# Substitutions in a minibinder against ribosomal protein uL24

The target was large ribosomal subunit protein uL24 from Betaproteobacteria.

Target sequence: MKKIRKGDSVVLLTGRDKGKQGTVTAVLENKLVIEGVNIYKKSVKPNPAAGVTGGMIDKTMPVHISNVAVVDGNGKPSRVGIKLVDGKKQRFLKTTGATLSA

Starting binder: DEERREAARKIIGMMLSMQDIFFLIASQPDTEEDIEFFRGVYESYEEILATGYATPEERERMLEGREAIRAFLAAQ

The predicted pose of the binder on its target:
């Protein structure tokens, strides 16, 4: 069972976007896409011989799951636990005990 | 499985939109700072291709992009 799922509110724990929050829009293997977060930026030098105009490149990229945490109802980062409820695994926030949707 | 397919489609679009940019970044004089970024890109290509959710056309384009990244990393 994946601890972080599409629709979760998460915060980045590392990198240039540390502390920024967003909603997970996609989960694949160990990568997450978070709306408006983890944007790769690179200043590119012009190179007319190669047809390069130059400028700032600004692209959203997937984030590794180890670099995010789910945000609890108080806006704080929380680890996600898994418990059995009526024989079914359910996610819960360790900080508040709140159950997360599947 | 539908959720995985949707996620793969989104990430495929992101990767394809970045391919010209990968070549551009690899050609810059300070590209050594981007090696770890390119390793992450390579891993993403492999993960997405393994799902099988890319169309034949998308897969062909992604294989070209992955080969470019592999060659860049091998030269480092």
């Amino acid at each position: 069972m994946k601890k972080i799922r599409k629709g979760d509110s998460v915060v980045l724990l590392t990198g240039r976007d540390k502390g920024k929050q967003g909603t997970v829009t996609a989960v694949l293997e160990n990568k997450l896409v978070i709306e408006g977060v983890n944007i790769y930026k690179k200043s590119v030098k012009p190179n007319p011989a190669a047809g390069v105009t130059g400028g700032m490149i600004d692209k959203t990229m997937p984030v590794h799951i180890s670099n995010v945490a789910v945000v609890d109802g108080n806006g704080k980062p929380s680890r996600v636990g898994i418990k059995l409820v009526d024989g079914k695994k359910q996610r819960f926030l360790k900080t508040t005990g709140a159950t997360l949707s599947a | 499985d539908e959720e995985r397919r949707e996620a793969a489609r989104k990430i495929i679009g992101m990767m394809l939109s970045m391919q010209d940019i990968f070549f551009l970044i690899a050609s810059q004089p300070d590209t050594e700072e981007d090696i770890e970024f390119f390793r992450g890109v390579y891993e993403s290509y492999e993960e997405i291709l393994a799902t099988g959710y890319a169309t034949p056309e998308e897969r062909e384009r992604m294989l070209e992009g992955r080969e470019a990244i592999r060659a860049f990393l091998a030269a480092q």

All structures and effects on binding were computed, not measured, and reflect how a prediction judged the interface.

## Arg4Phe, Glu6Trp and Met18Thr

Predicted affinity was far lower with Arg4Phe, Glu6Trp and Met18Thr, so the starting design remained the incumbent. On binder helix 1, Arg4 and Glu6 had formed salt bridges with target Glu29 and Lys6, while Met18 lay against target Lys59 and Met61. The variant removed both charges, shortened a hydrophobic side chain and could not be placed reliably.

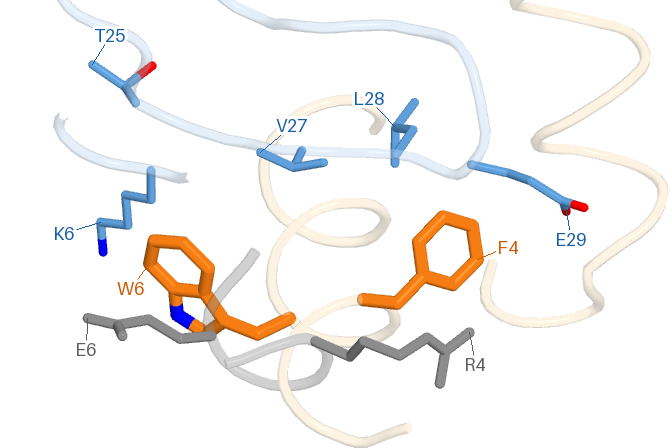
Arg4Phe and Glu6Trp near target Lys6 and Glu29, with old side chains gray, new ones orange and target residues blue. Throughout, dashed lines are the polar contacts of just the one model drawn; the text follows the consensus of the predictions, so the two can differ.

## Asp34Glu and Phe38Tyr

Asp34Glu and Phe38Tyr, both on helix 2, made a far better predicted binder, which became the incumbent. Asp34 had hydrogen-bonded to target Tyr40 and paired with Lys42. Glu34 still leaned on target Lys42 but formed its salt bridge with Lys59, perhaps helped by its extra methylene. Tyr38 grazed that same lysine, whereas Phe38 had lacked a steady contact. Either substitution could have driven the gain.

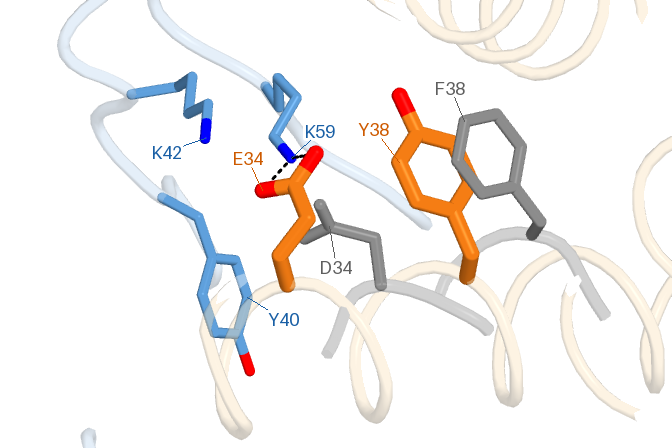
Asp34Glu and Phe38Tyr beside target Tyr40, Lys42 and Lys59.

## Glu34Gln, Phe37His and Ser44Val

With Glu34Gln, Phe37His and Ser44Val, predicted affinity decreased sharply. No dependable binding mode emerged, but glutamine could not keep the salt bridge to target Lys59, nor valine the side-chain hydrogen bond to Lys31. Histidine also brought polarity where Phe37 had covered target Tyr40, Lys59, Thr60 and Met61.

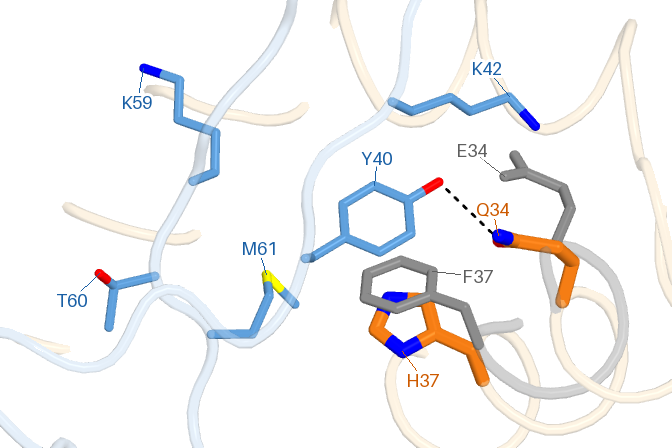
Phe37His and Glu34Gln with target Tyr40, Lys42, Lys59 and Met61.

## Met14Lys and Glu33Leu

Met14Lys with Glu33Leu ranked far worse than the incumbent. Binder Met14 had sat on target Val33, Thr60, Met61 and Pro62, a largely nonpolar patch where a charge was probably costly. Leucine at binder position 33 also gave up a salt bridge to target Arg16.

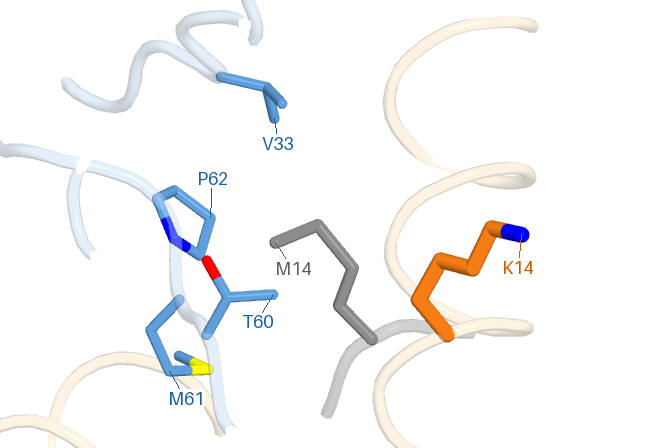
Met14Lys overlaid on the incumbent's pose, near target Val33, Met61 and Pro62.

## Arg4Asn, Gln28Tyr and Phe37Asn

Combining Arg4Asn, Gln28Tyr and Phe37Asn gave a much poorer predicted binder. Arg4 had paired with target Glu29, and Gln28 had only brushed target Ser43, Val44 and Lys45. Losing the ring of Phe37 against target Tyr40 and Met61 was a plausible cause, though not an isolated one.

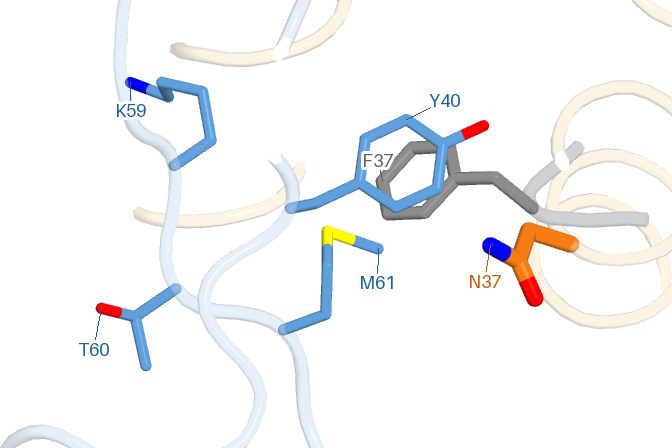
Phe37Asn with target Tyr40, Lys59, Thr60 and Met61.

## Met18Asn and Val41Glu

Met18Asn and Val41Glu decreased predicted affinity greatly. The original residues had converged on target Met61 from separate helices, so an amide and a carboxylate probably deprived that methionine of hydrophobic cover.

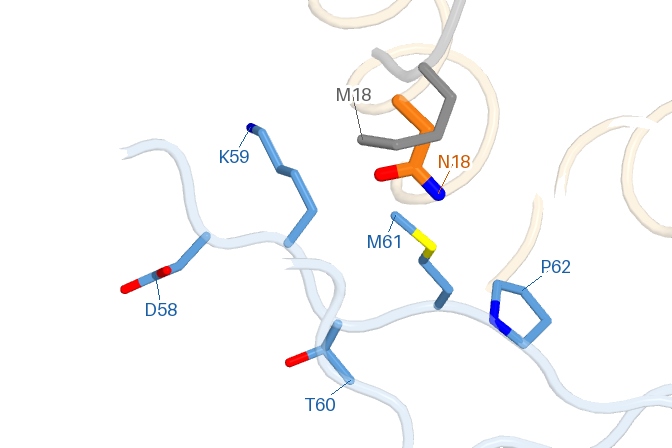
Met18Asn near target Lys59, Thr60 and Met61.

## Ala8Ser, Gln28Arg and Ile48Leu

The variant carrying Ala8Ser, Gln28Arg and Ile48Leu ranked far worse. Binder Ala8 and Ile48 had merely skimmed target Leu28. Arg28 may have been repelled by target Lys45, but such light contacts did not explain so large a loss.

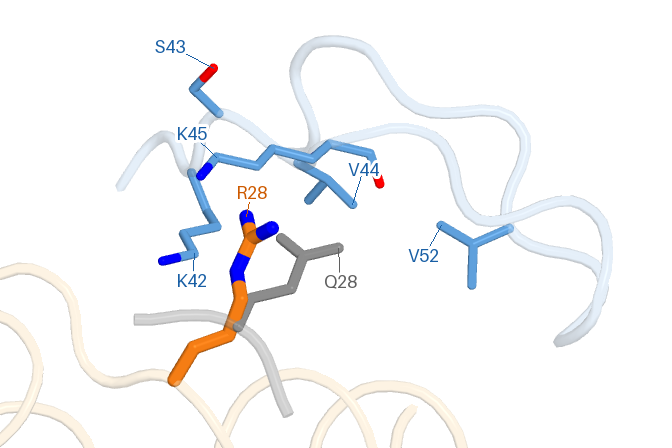
Gln28Arg overlaid on the incumbent's pose, near target Lys42, Val44 and Lys45.

## Met18Glu and Gln28Asp

Predicted affinity was much lower after Met18Glu and Gln28Asp. Acids might have seemed suited to the nearby target Lys59 and Lys45. However, Met18 had also rested on target Thr60 and Met61, and a possible charge pair may have been poor compensation for that packing.

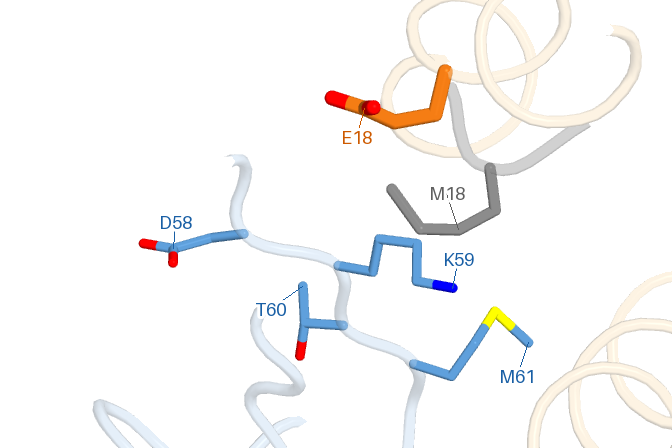
Met18Glu overlaid on the incumbent's pose, beside target Asp58, Lys59 and Met61.

## Arg4Lys, Ile21Trp and Ser44Tyr

Arg4Lys, Ile21Trp and Ser44Tyr produced a far poorer predicted binder. Lysine preserved the charge facing target Glu29, but the other substitutions added considerable bulk. Ile21 had fitted against target Ile57 and Lys59, and Ser44 had hydrogen-bonded to target Lys31. Crowding was plausible, though no trustworthy complex was available to confirm it.

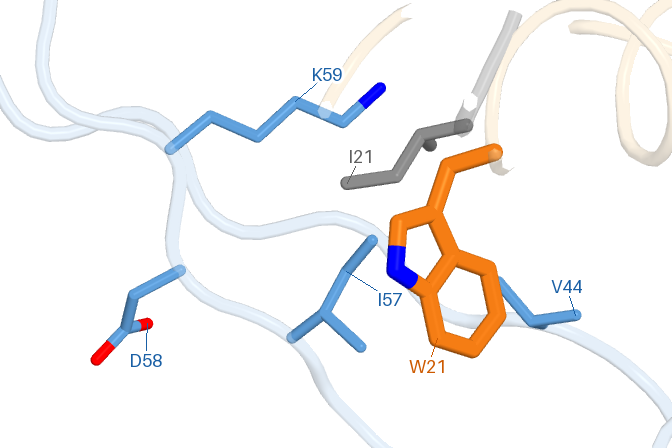
Ile21Trp with target Val44, Ile57 and Lys59.

## Gln28Tyr, Glu34Gln and Glu47Asp

Together, Gln28Tyr, Glu34Gln and Glu47Asp ranked far worse. Tyrosine enlarged a lightly engaged residue near the end of helix 1, and Gln34 again removed the charge paired with target Lys59. Glu47 had reached the backbone of target Asn30, a hydrogen bond the shorter aspartate might have missed.

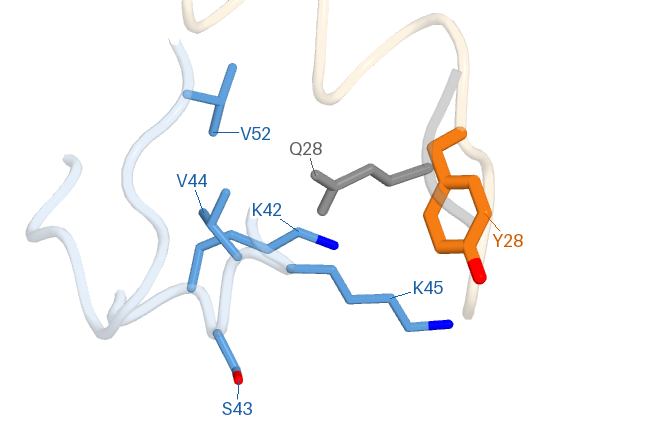
Gln28Tyr overlaid on the incumbent's pose, near target Ser43, Val44 and Lys45.

## Lys10Leu, Leu24Lys and Tyr38Phe

Lys10Leu, Leu24Lys and Tyr38Phe left predicted affinity essentially unchanged and were not carried forward. Leu10 kept the contact with target Val33 but lost the hydrogen bond to Thr25. Lys24 only grazed target Val52, where leucine had packed, while Phe38 settled against target Tyr40. This suggested that the Tyr38 hydroxyl was dispensable, although new hydrogen bonds from binder Ser17 and Glu34 may have offset losses.

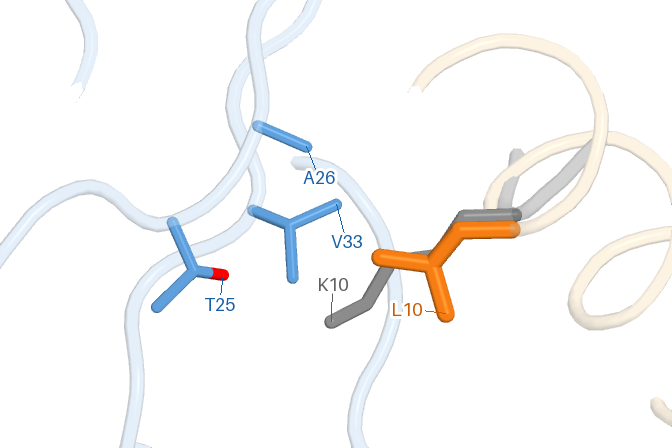
Lys10Leu beside target Thr25, Ala26 and Val33.

## Lys10Tyr and Glu47Lys

After Lys10Tyr and Glu47Lys, predicted affinity decreased steeply. Glu47 had sat close to the like charge of target Glu29, so a reversal looked attractive, but lysine may have disturbed the hydrogen bond to target Asn30 or been repelled by Lys31. Tyr10 could also have fitted poorly by target Thr25 and Val33.

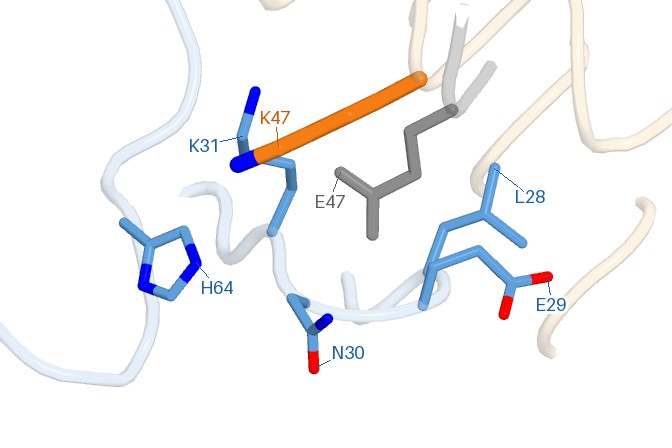
Glu47Lys overlaid on the incumbent's pose, near target Glu29, Asn30 and Lys31.

## Ile11Val, Met15Phe and Met18Trp

Ile11Val, Met15Phe and Met18Trp made a much poorer predicted binder. Valine offered less surface to target Leu28, Val33 and Pro62, while rigid rings replaced both flexible methionines against target Met61. All three stayed hydrophobic, suggesting that shape mattered too.

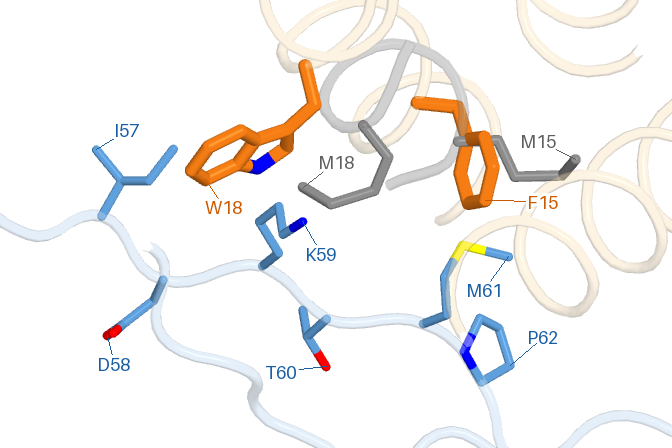
Met18Trp and Met15Phe overlaid on the incumbent's pose, along target Ile57 to Pro62.

## Leu24Val and Gln28Asn

Predicted affinity was far lower with Leu24Val and Gln28Asn. Both shortened side chains, possibly withdrawing them from target Val52 and from Ser43 to Lys45. Those modest contacts did not account for the size of the drop.

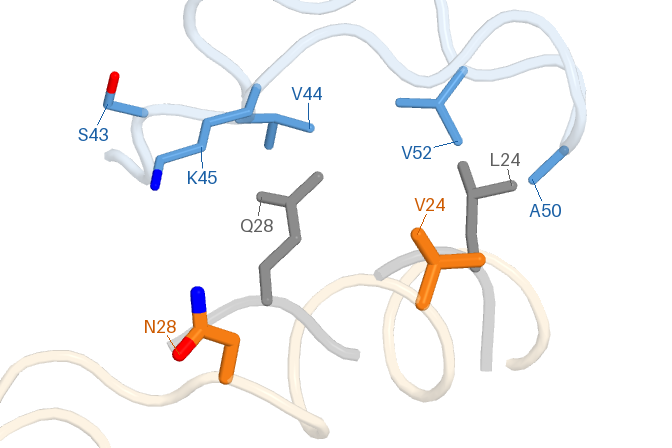
Leu24Val and Gln28Asn overlaid on the incumbent's pose, near target Val44, Lys45 and Val52.

## Arg4Glu, Ile11Met and Pro29Val

Arg4Glu, Ile11Met and Pro29Val increased predicted affinity greatly, and this variant became the incumbent. Met11 kept isoleucine's contacts with target Leu28, Val33 and Pro62 and extended to Ala26, Val27, Lys31 and Leu32. Glu4 gave up the salt bridge to target Glu29, while Val29, in the binder's loop, only brushed target Tyr40 and Lys42. Methionine's longer, flexible reach was the likeliest explanation, but it was never tested alone.

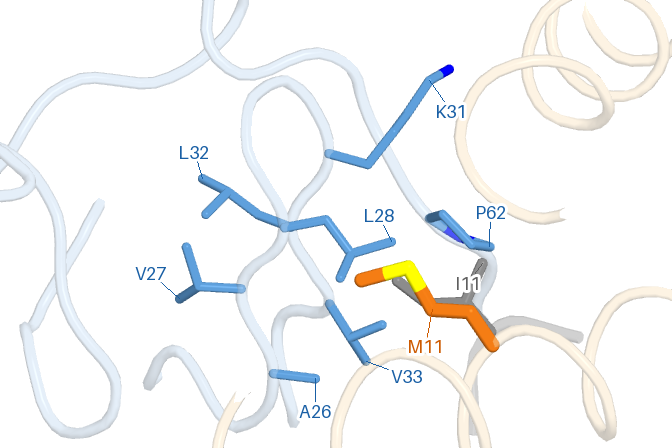
Ile11Met among target Ala26, Val27, Leu28, Val33 and Pro62.

## Glu6Gln, Leu24Lys and Glu47Asp

Glu6Gln, Leu24Lys and Glu47Asp ranked worse than the new incumbent. Gln6 lost a faint contact with target Lys6, and Lys24 lay against target Val52. The clearest change was at binder position 47: glutamate had packed along target Leu28 to Lys31 and hydrogen-bonded to the backbone of Glu29 and Asn30, whereas aspartate scarcely reached that loop. Binder Met18 also lost its packing against target Tyr40 and Met61.

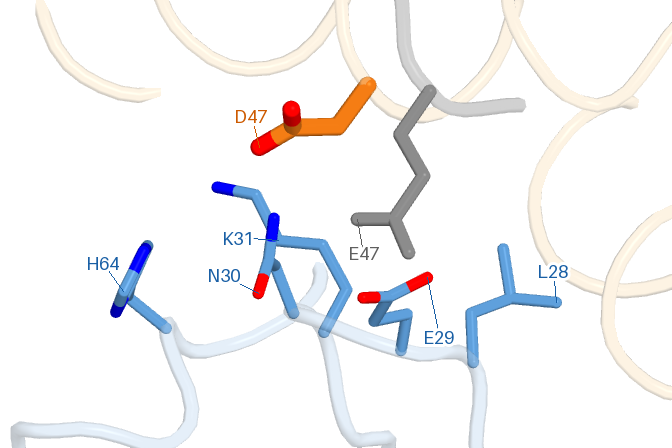
Glu47Asp with target Glu29, Asn30, Lys31 and His64.

## The resulting design

The best design carried Arg4Glu, Ile11Met, Pro29Val, Asp34Glu and Phe38Tyr. It ranked far better than the start, with a confidently predicted interface.

Final binder: DEEEREAARKMIGMMLSMQDIFFLIASQVDTEEEIEFYRGVYESYEEILATGYATPEERERMLEGREAIRAFLAAQ

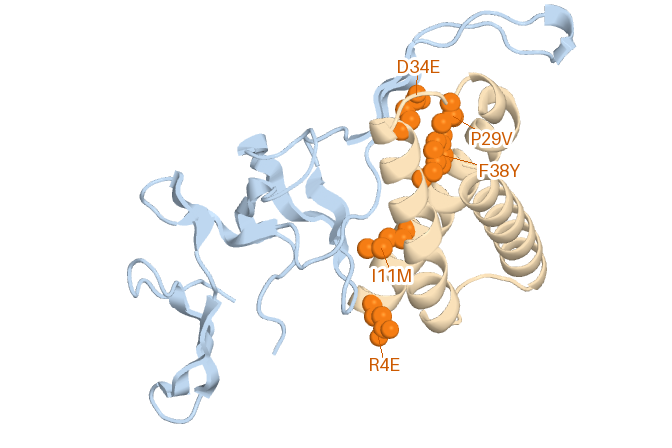
The final complex, with the target pale blue, the binder pale orange and substituted side chains as orange spheres.

## What the predictions favored

The predictions favored a hydrophobic center with flexible side chains: binder Met11 and Met14 over target Val33 and Pro62, and binder Met18, Phe37 and Val41 around target Met61. Binder Ile21 and Ile25 extended it toward target Ile57 and Val44.

Around that center, they favored glutamates at binder positions 33, 34 and 47. In the final complex these met target Arg16, Tyr40 and Lys42, and the Glu29 and Asn30 backbone, respectively. A small polar Ser44 suited target Lys31, while the salt bridge from binder position 4 was expendable.

Variants ranked worse when they put polar or charged residues in the center, added bulky rings there, or shortened or reversed Glu47. Every variant replacing binder Gln28 also lost ground. Because substitutions always came in groups, these were patterns to avoid, with no single residue proven responsible.